User: An arginine juts from a helix of my target, with a second arginine and several acidic residues nearby. The protein is the site-specific recombinase XerD from Alphaproteobacteria, possibly just one domain, and the binder is a nanobody.

Target sequence: MATLPIDRPVSPLRQRMIDDMTMRAMRSRTQHDYVRHVRAFAAFLRRSPDTATAEDVRRFQLHQREHGVGESVINGSVSALRFLFDVTLERPDLSRRPVLAHRPRSCLTY

Starting nanobody: QVQLVESGGGLVQAGGSLRLSCAASGSSSDFYSEGWYRQAPGKQRELVAAISKGGRTYYADSVKGRFTLSRDNAKNTVYLQMNSLKPEDTAVYYCNVGAYSEYWGQGTQVTVSS

Modelled complex:
């Protein structure tokens, strides 16, 4: 195998999430996207995501909206956070707290 | 695809008990938690109790000590035993898989009279 890049140490939580995604045969692009979203959430928290509360999730999504984050990015973060909470952290109390961005359903077709 | 069917609701006096069942059919949900949610009129749906695939349980503070989850893997069924019921437990109860499905069935009505 070619030489791997030298990176900062991967946190145990991040490695656990990567392992969980790998065991589910998730594509590398999807894994990269999920890790990026969780890092953004951790940066917002300034704490490890395993310490998150329902209020933290609500405030994060408000923060995204206040900073003009697009709906597709918000929805990607929802997918990533739901996986983190439900699968990796086994926190089902939080897994449905992230909400999808509102989108008019088929109203554009009228 | 996982299909979940709720049953066991009804009318009961305060202090009474009910047992709800959530039977799963269809494709595997081996990777996601399963849980009971409830929605009272005019309120948002809330998680009541859940069990992860690793067996870790969660109970909302309002039901701790009164409600108990159990799972029968042979029947692909999760049960919610509800004891010491209170009028504030009145709601439609739904089961669902954690992050797996946006679909919510009709649920099962629980009504606790005082």
């Amino acid at each position: 195998m070619a030489t791997l890049p030298i990176d900062r140490p991967v946190s145990p939580l991040r490695q656990r999430m990567i392992d969980d995604m790998t065991m589910r045969a998730m594509r590398s692009r999807t894994q990269h996207d999920y890790v990026r979203h969780v890092r953004a959430f951790a940066a917002f928290l300034r704490r490890s995501p395993d310490t998150a509360t329902a209020e933290d999730v609500r405030r994060f999504q408000l923060h995204q909206r206040e900073h003009g984050v697009g709906e597709s990015v918000i929805n990607g973060s929802v997918s990533a956070l739901r996986f983190l909470f439900d699968v990796t952290l086994e926190r089902p109390d939080l897994s449905r707290r992230p909400v999808l961005a509102h989108r008019p359903r088929s109203c554009l077709t009228y | 695809q996982v299909q979940l069917v709720e049953s066991g609701g009804g009318l009961v006096q305060a202090g009474g008990s009910l047992r709800l069942s959530c039977a799963a059919s269809g494709s595997s949900s081996d990777f996601y938690s399963e849980g009971w949610y409830r929605q009272a009129p005019g309120k948002q749906r809330e998680l009541v109790a859940a069990i992860s695939k690793g067996g870790r349980t969660y109970y909302a503070d309002s039901v701790k000590g009164r409600f108990t989850l159990s799972r029968d893997n042979a029947k692909n069924t999760v049960y919610l035993q509800m004891n010491s019921l209170k009028p504030e437990d009145t709601a439609v109860y739904y089961c669902n898989v954690g992050a797996y499905s946006e679909y919510w069935g009709q649920g099962t009505q629980v009504t606790v009279s005082s």

How do they meet?

Advisor: Every structure here is a model, and every verdict on binding is a prediction drawn from the modelled interface, not a measurement. With each chain numbered sequentially, the nanobody's CDR3 reaches that arginine, target Arg96, along with Arg82. CDR1 meets target Arg24, Asp86 and Val87, while CDR2 lies along target residues Leu89 to Asp93. The starting nanobody is the initial running best, and each round mutates the running best and is compared with it.

User: What does p.Phe31Tyr do in CDR1?

Advisor: It is predicted to diminish binding. Phe31 rests against target Arg24 and hydrogen-bonds to it through the backbone. Tyrosine adds only a hydroxyl, yet the variant has no reliable placement, so any cost of burying that polar group is conjecture.

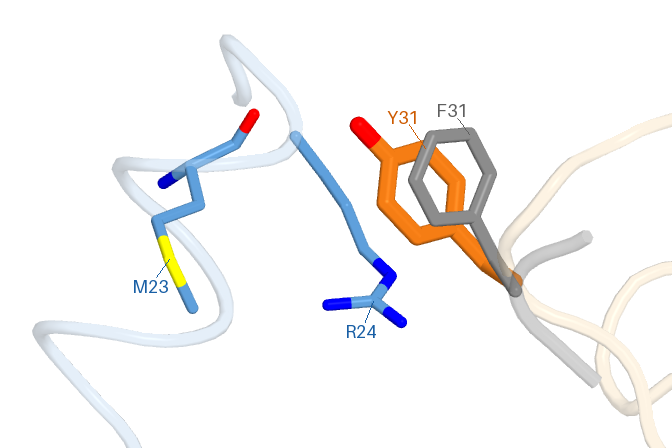
The p.Phe31Tyr site near target Met23 and Arg24, with the old side chain gray, the new one orange and target residues blue. Throughout, dashed lines are the polar contacts of just the one model drawn; only those that persist from model to model count as bonds in the text.

User: And p.Ser33Arg, in the same loop?

Advisor: Predicted affinity falls. Ser33 hydrogen-bonds to target Asp86 through both side chain and backbone, whereas the arginine variant does not dock convincingly. Arginine could pair with aspartate, but may be too long for a spot where serine already reaches.

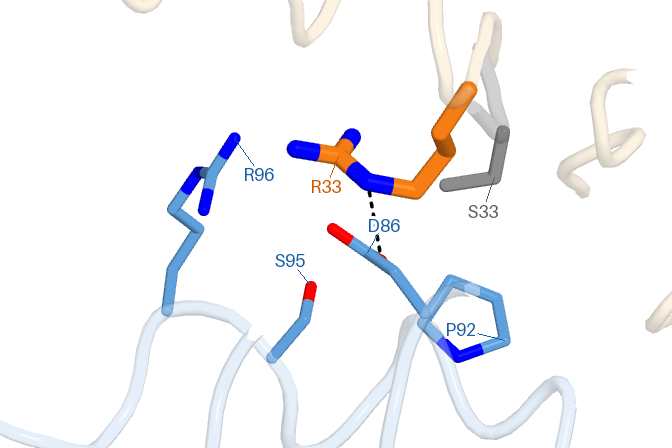
The p.Ser33Arg site with target Asp86, Pro92, Ser95 and Arg96.

User: How about p.Val97Phe + p.Gly98Tyr + p.Glu102Thr in CDR3?

Advisor: The trio underperforms in silico. The backbones of Val97 and Gly98 hydrogen-bond to target Arg96, and Glu102 forms salt bridges with target Arg82 and Arg96. The variant's position is uncertain. Either the added rings or the lost negative charge could be responsible.

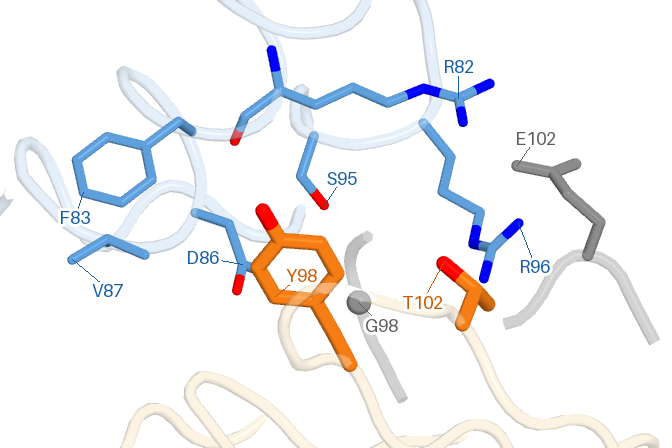
The p.Gly98Tyr and p.Glu102Thr sites, overlaid on the earlier pose near target Arg82, Asp86 and Arg96.

User: What happens with p.Tyr58Ser in CDR2?

Advisor: It is predicted to be damaging. Tyr58 lies against target Asp93, and with serine no trustworthy complex emerges. The small side chain probably cannot replace the ring's broad contact surface.

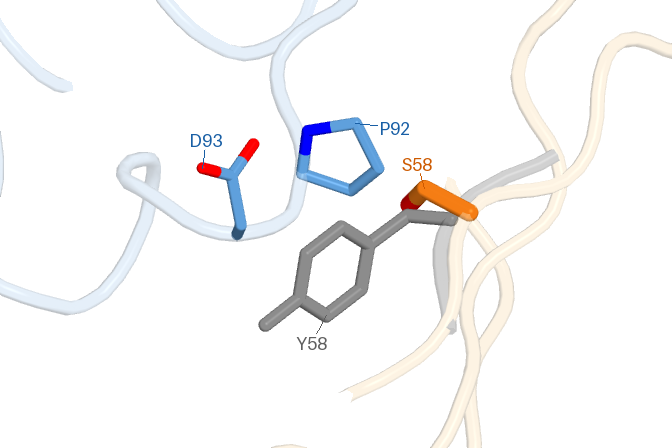
The p.Tyr58Ser site, overlaid on the earlier pose beside target Pro92 and Asp93.

User: And p.Asp30Ser + p.Ser52Lys + p.Tyr58Asn?

Advisor: Predicted affinity is lower. Asp30 in CDR1 has no lasting contact, but in CDR2 Ser52 touches and hydrogen-bonds to target Glu90, and Tyr58 covers target Asp93. The variant finds no clear orientation. Losing the ring again may matter, though the mutations cannot be separated.

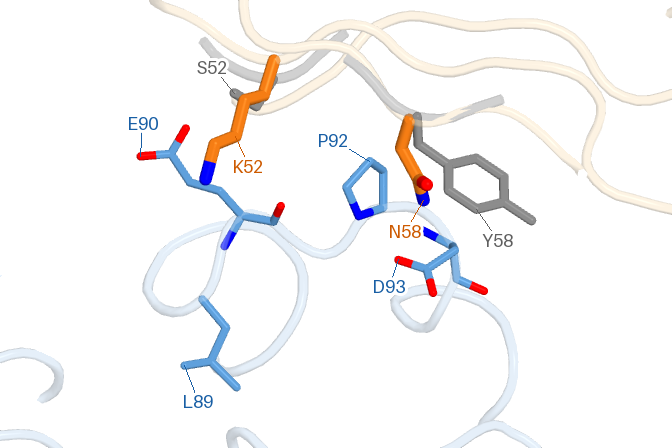
The p.Ser52Lys and p.Tyr58Asn sites, overlaid on the earlier pose near target Glu90, Pro92 and Asp93.

User: What about p.Tyr32Ile in CDR1?

Advisor: This one underperforms in silico. Tyr32 leans on target Val87, and although isoleucine seems a natural partner for valine, the variant cannot be placed with confidence. Its branched shape may suit the loop poorly.

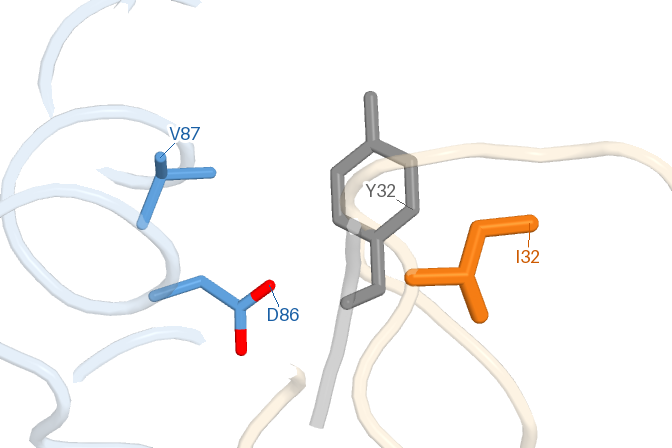
The p.Tyr32Ile site beside target Asp86 and Val87.

User: How does p.Ala99Ser fare in CDR3?

Advisor: Binding is predicted to diminish. Ala99 nestles against target Arg82, while the serine version yields no dependable arrangement. The contacts do not show why one hydroxyl should matter.

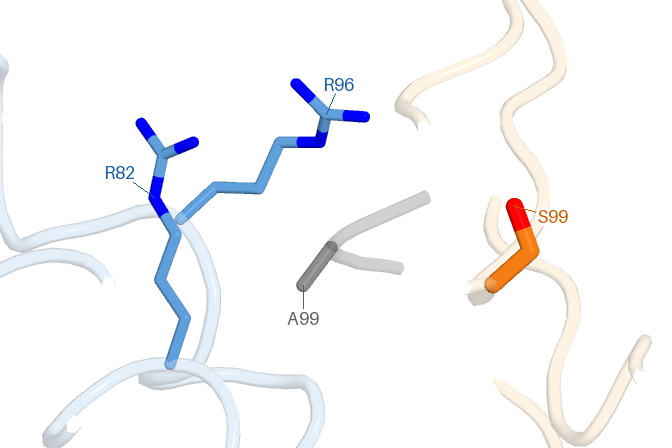
The p.Ala99Ser site, overlaid on the earlier pose near target Arg82 and Arg96.

User: And p.Arg56Lys in CDR2?

Advisor: Predicted affinity rises, and this becomes the running best. Arg56 hydrogen-bonds to the backbone of target Leu89, whereas Lys56 keeps the positive charge but only grazes target Glu90. Elsewhere, Ala99 loses its contact with target Arg82, and Glu102 its salt bridge to target Arg96. These mostly lost contacts do not explain the gain.

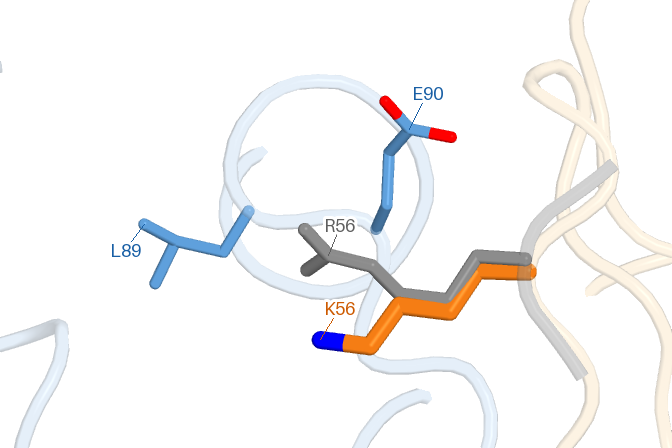
The p.Arg56Lys site with target Leu89 and Glu90.

User: With Lys56 in place, what does p.Ser33Met + p.Lys56Gln + p.Gly98His do?

Advisor: Predicted affinity falls sharply. In the running best, Ser33 hydrogen-bonds to target Asp86, Lys56 brushes target Glu90, and Gly98 skims target Asp86 and Ser95. The variant has no credible docking. Removing a hydroxyl and a positive charge near acidic residues could hurt, as could the new ring.

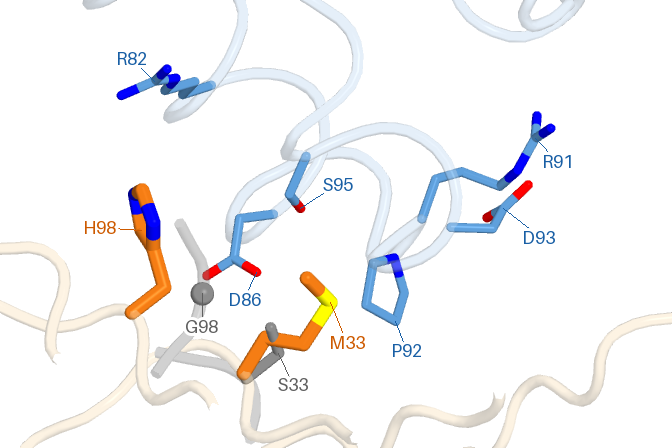
The p.Ser33Met and p.Gly98His sites, overlaid on the earlier pose near target Arg82, Asp86 and Ser95.

User: What about p.Ser101Arg in CDR3?

Advisor: It is predicted to diminish binding. Ser101's backbone hydrogen-bonds to target Arg96, but Arg101 holds no steady contact. The nanobody's Tyr37 and Val97 gain hydrogen bonds to target Arg96, and its Leu47 meets target Arg97, apparently without compensating. Extra positive charge may be unwelcome on a loop facing arginines.

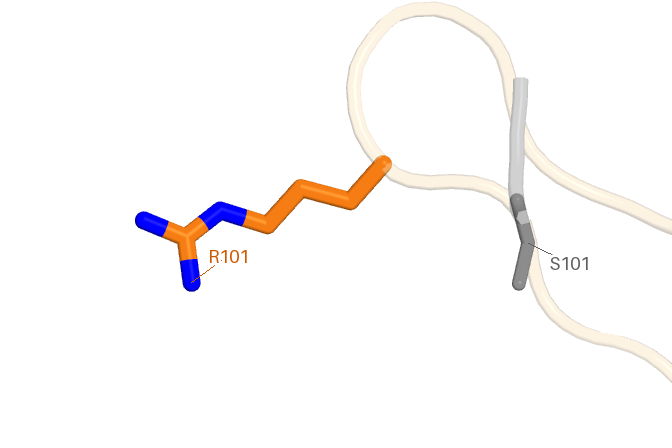
The p.Ser101Arg site, with the old binder overlaid on the new pose and no target residue close enough to draw.

User: And p.Gly54Pro in CDR2?

Advisor: It is predicted to be highly damaging. Gly54 makes a backbone hydrogen bond to target Glu90, and the proline variant has no well-defined binding mode. Proline lacks an amide hydrogen and restricts the backbone, so it plausibly disrupts both the bond and the turn.

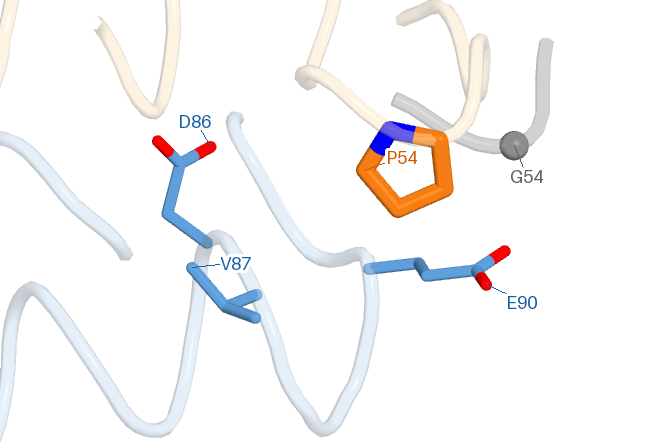
The p.Gly54Pro site with target Asp86, Val87 and Glu90.

User: What does p.Gly98Tyr do alone?

Advisor: Predicted affinity is far lower. Gly98 only skims target Asp86 and Ser95, and tyrosine leaves the complex unresolved. A wide, rigid ring may not fit there, which could also contribute to the earlier CDR3 trio's result.

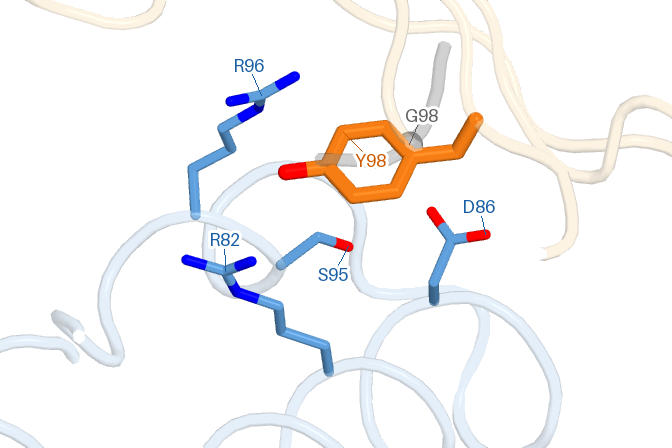
The p.Gly98Tyr site, overlaid on the earlier pose among target Arg82, Asp86, Ser95 and Arg96.

User: How about p.Tyr100Phe, further along CDR3?

Advisor: It underperforms badly in silico. Tyr100 presses against target Arg82, and the phenylalanine variant settles nowhere convincing. The hydroxyl is the only difference, but it shows no hydrogen bond to the target, so the contacts leave this large drop unexplained.

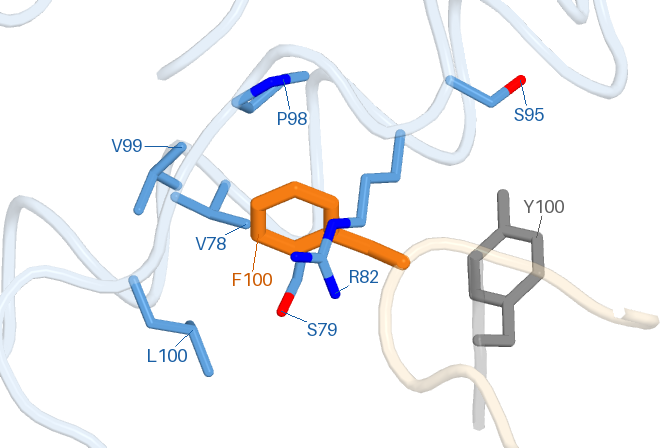
The p.Tyr100Phe site, overlaid on the earlier pose near target Ser79, Arg82 and Ser95.

User: And p.Phe31Tyr + p.Ser52Gly + p.Gly98Arg?

Advisor: Together they are predicted to diminish binding greatly. Phe31 contacts target Arg24, Ser52 hydrogen-bonds to target Glu90, and Gly98 lies by target Asp86 and Ser95; the variant's own contacts are uncertain. The first mutation already fares poorly alone, and an arginine near target Arg82 and Arg96 may add repulsion.

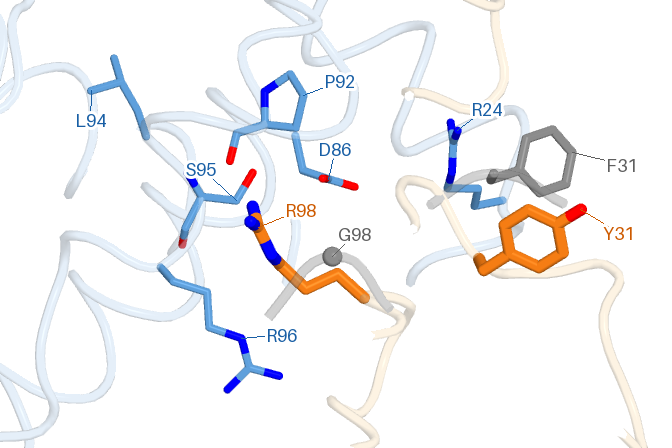
The p.Gly98Arg and p.Phe31Tyr sites, overlaid on the earlier pose near target Arg24, Asp86 and Arg96.

User: What about p.Tyr58Trp + p.Gly98Met + p.Glu102Asp?

Advisor: The combination is predicted to boost binding, and all three carry forward into the running best. Trp58 spreads across target Pro92 and Asp93, where tyrosine covers only Asp93. Met98 turns glycine's glancing touch into packing against target Arg82, Asp86, Ser95 and Arg96. Asp102 keeps the salt bridge to target Arg82 but drops glutamate's bridge to target Arg103.

Meanwhile, the nanobody's Lys53 gains a backbone hydrogen bond to target Asp86 as Ser33 loses its own, and Ser52 lets go of target Glu90. A broader ring and a flexible, uncharged chain plausibly fill the interface better, but no single mutation can take the credit.

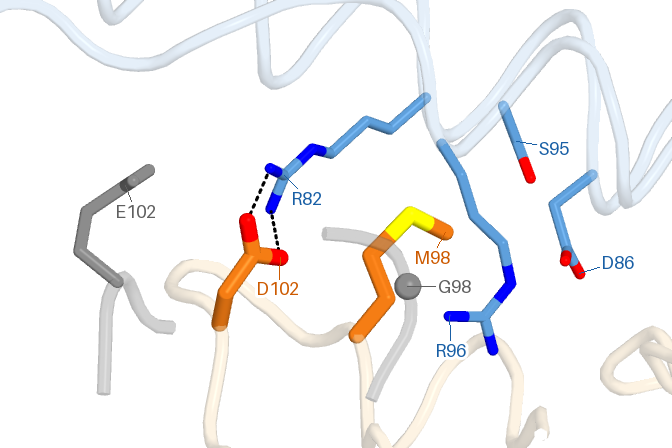
The p.Gly98Met and p.Glu102Asp sites near target Arg82, Asp86, Ser95 and Arg96, with the old binder overlaid on the new pose.

User: From there, what does p.Ala50Lys + p.Ser52His + p.Met98Tyr do?

Advisor: Predicted affinity falls steeply. In the running best, CDR2's Ala50 and Ser52 sit on target Pro92, Ala50 also touches target Arg96, and Met98 lies between the target's arginines. The variant docks differently: Lys50 and His52 hydrogen-bond to the backbone of target Glu66, His52 meets target His67 and Gly68, and Tyr98 rests on target His63, His67 and Val69. The bulkier side chains probably no longer fit the original site.

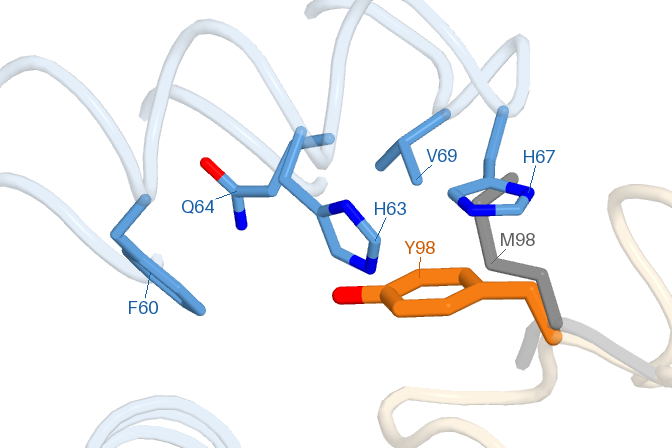
The p.Met98Tyr site near target His63, His67 and Val69, with the old binder overlaid on the new pose.

User: And p.Tyr32Gly in CDR1?

Advisor: It is predicted to be severely damaging. Tyr32 now lies against target Phe83, and with glycine the nanobody has no secure placement. Removing the side chain gives up that contact and may also make CDR1 too floppy.

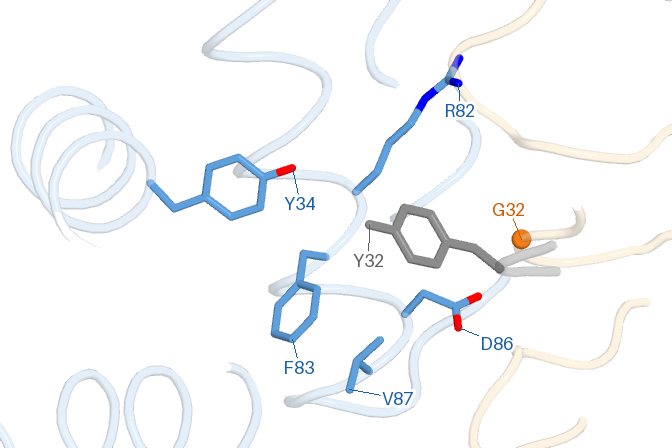
The p.Tyr32Gly site, overlaid on the earlier pose near target Phe83, Asp86 and Val87.

User: What about p.Gly35Thr, at the end of that loop?

Advisor: Predicted affinity is much lower. Gly35 makes only faint contact with target Arg96, and the threonine variant gives no reliable complex. Glycine may be leaving room for that arginine, which a branched side chain would crowd.

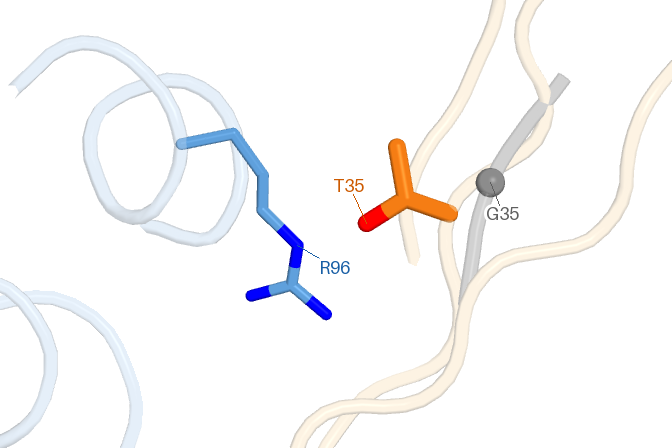
The p.Gly35Thr site beside target Arg96.

User: How does p.Tyr32Arg fare?

Advisor: It outperforms the running best in silico and replaces it. Tyr32's contact with target Phe83 disappears and Arg32 finds no stable partner, but the neighbouring Phe31 now packs against target Arg82, Asp86 and Val87. The benefit therefore looks indirect. Arginine may let CDR1 settle in a way that branched isoleucine and flexible glycine do not.

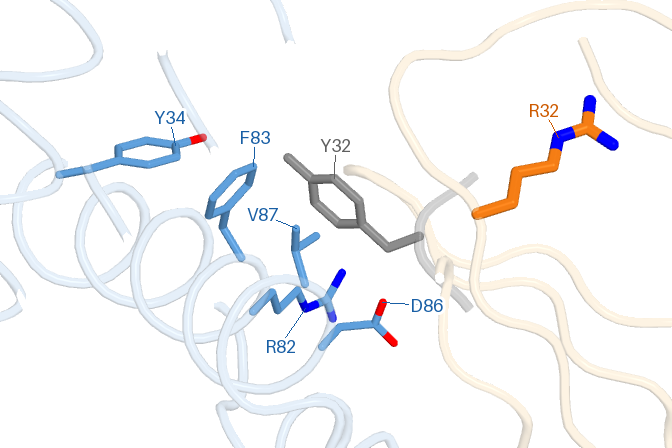
The p.Tyr32Arg site with target Tyr34, Arg82, Phe83, Asp86 and Val87.

User: Which design comes out best overall?

Advisor: That one, which carries p.Tyr32Arg + p.Arg56Lys + p.Tyr58Trp + p.Gly98Met + p.Glu102Asp. Its predicted affinity is far higher than the starting nanobody's, though the modelled interface is only moderately confident.

Final nanobody: QVQLVESGGGLVQAGGSLRLSCAASGSSSDFRSEGWYRQAPGKQRELVAAISKGGKTWYADSVKGRFTLSRDNAKNTVYLQMNSLKPEDTAVYYCNVMAYSDYWGQGTQVTVSS

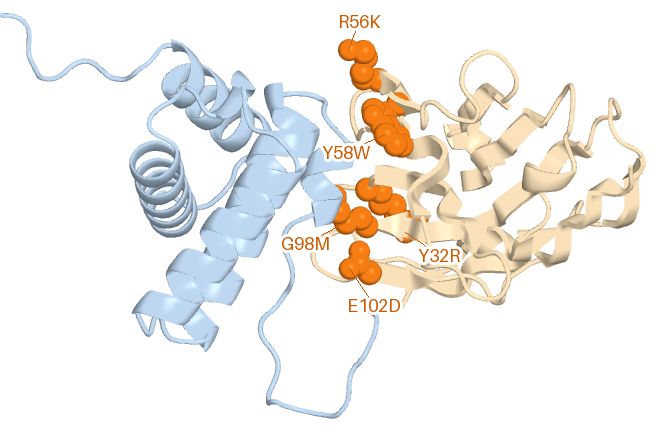
The whole final complex, with the target pale blue, the binder pale orange and side chains that differ from the start as orange spheres.

User: So what does this target want from a binder?

Advisor: The predictions favor enclosing target Arg96, with hydrogen bonds from the nanobody's Ser33 and Asn96, packing from its Tyr37, Leu47 and Met98, and glycine kept at position 35. At target Arg82, they favor an acidic partner at 102, tyrosine at 100 and flexible methionine at 98, although Met98 and Asp102 appear only together with Trp58.

Target Asp86 takes hydrogen bonds from the nanobody's Ser33 and Lys53 backbone, while Phe31 covers it and target Val87. Arginine is favored at nanobody position 32 despite making no steady contact. Along target Glu90 to Asp93, the predictions favor small residues at 50 and 52, glycine at 54, lysine at 56 and a large aromatic at 58.

They disfavor tyrosine at 98, arginine at 33 or 101, proline at 54, threonine at 35, isoleucine or glycine at 32, and shrinking 58. Even adding a hydroxyl at 31 or 99, or removing one at 100, lowers predicted affinity.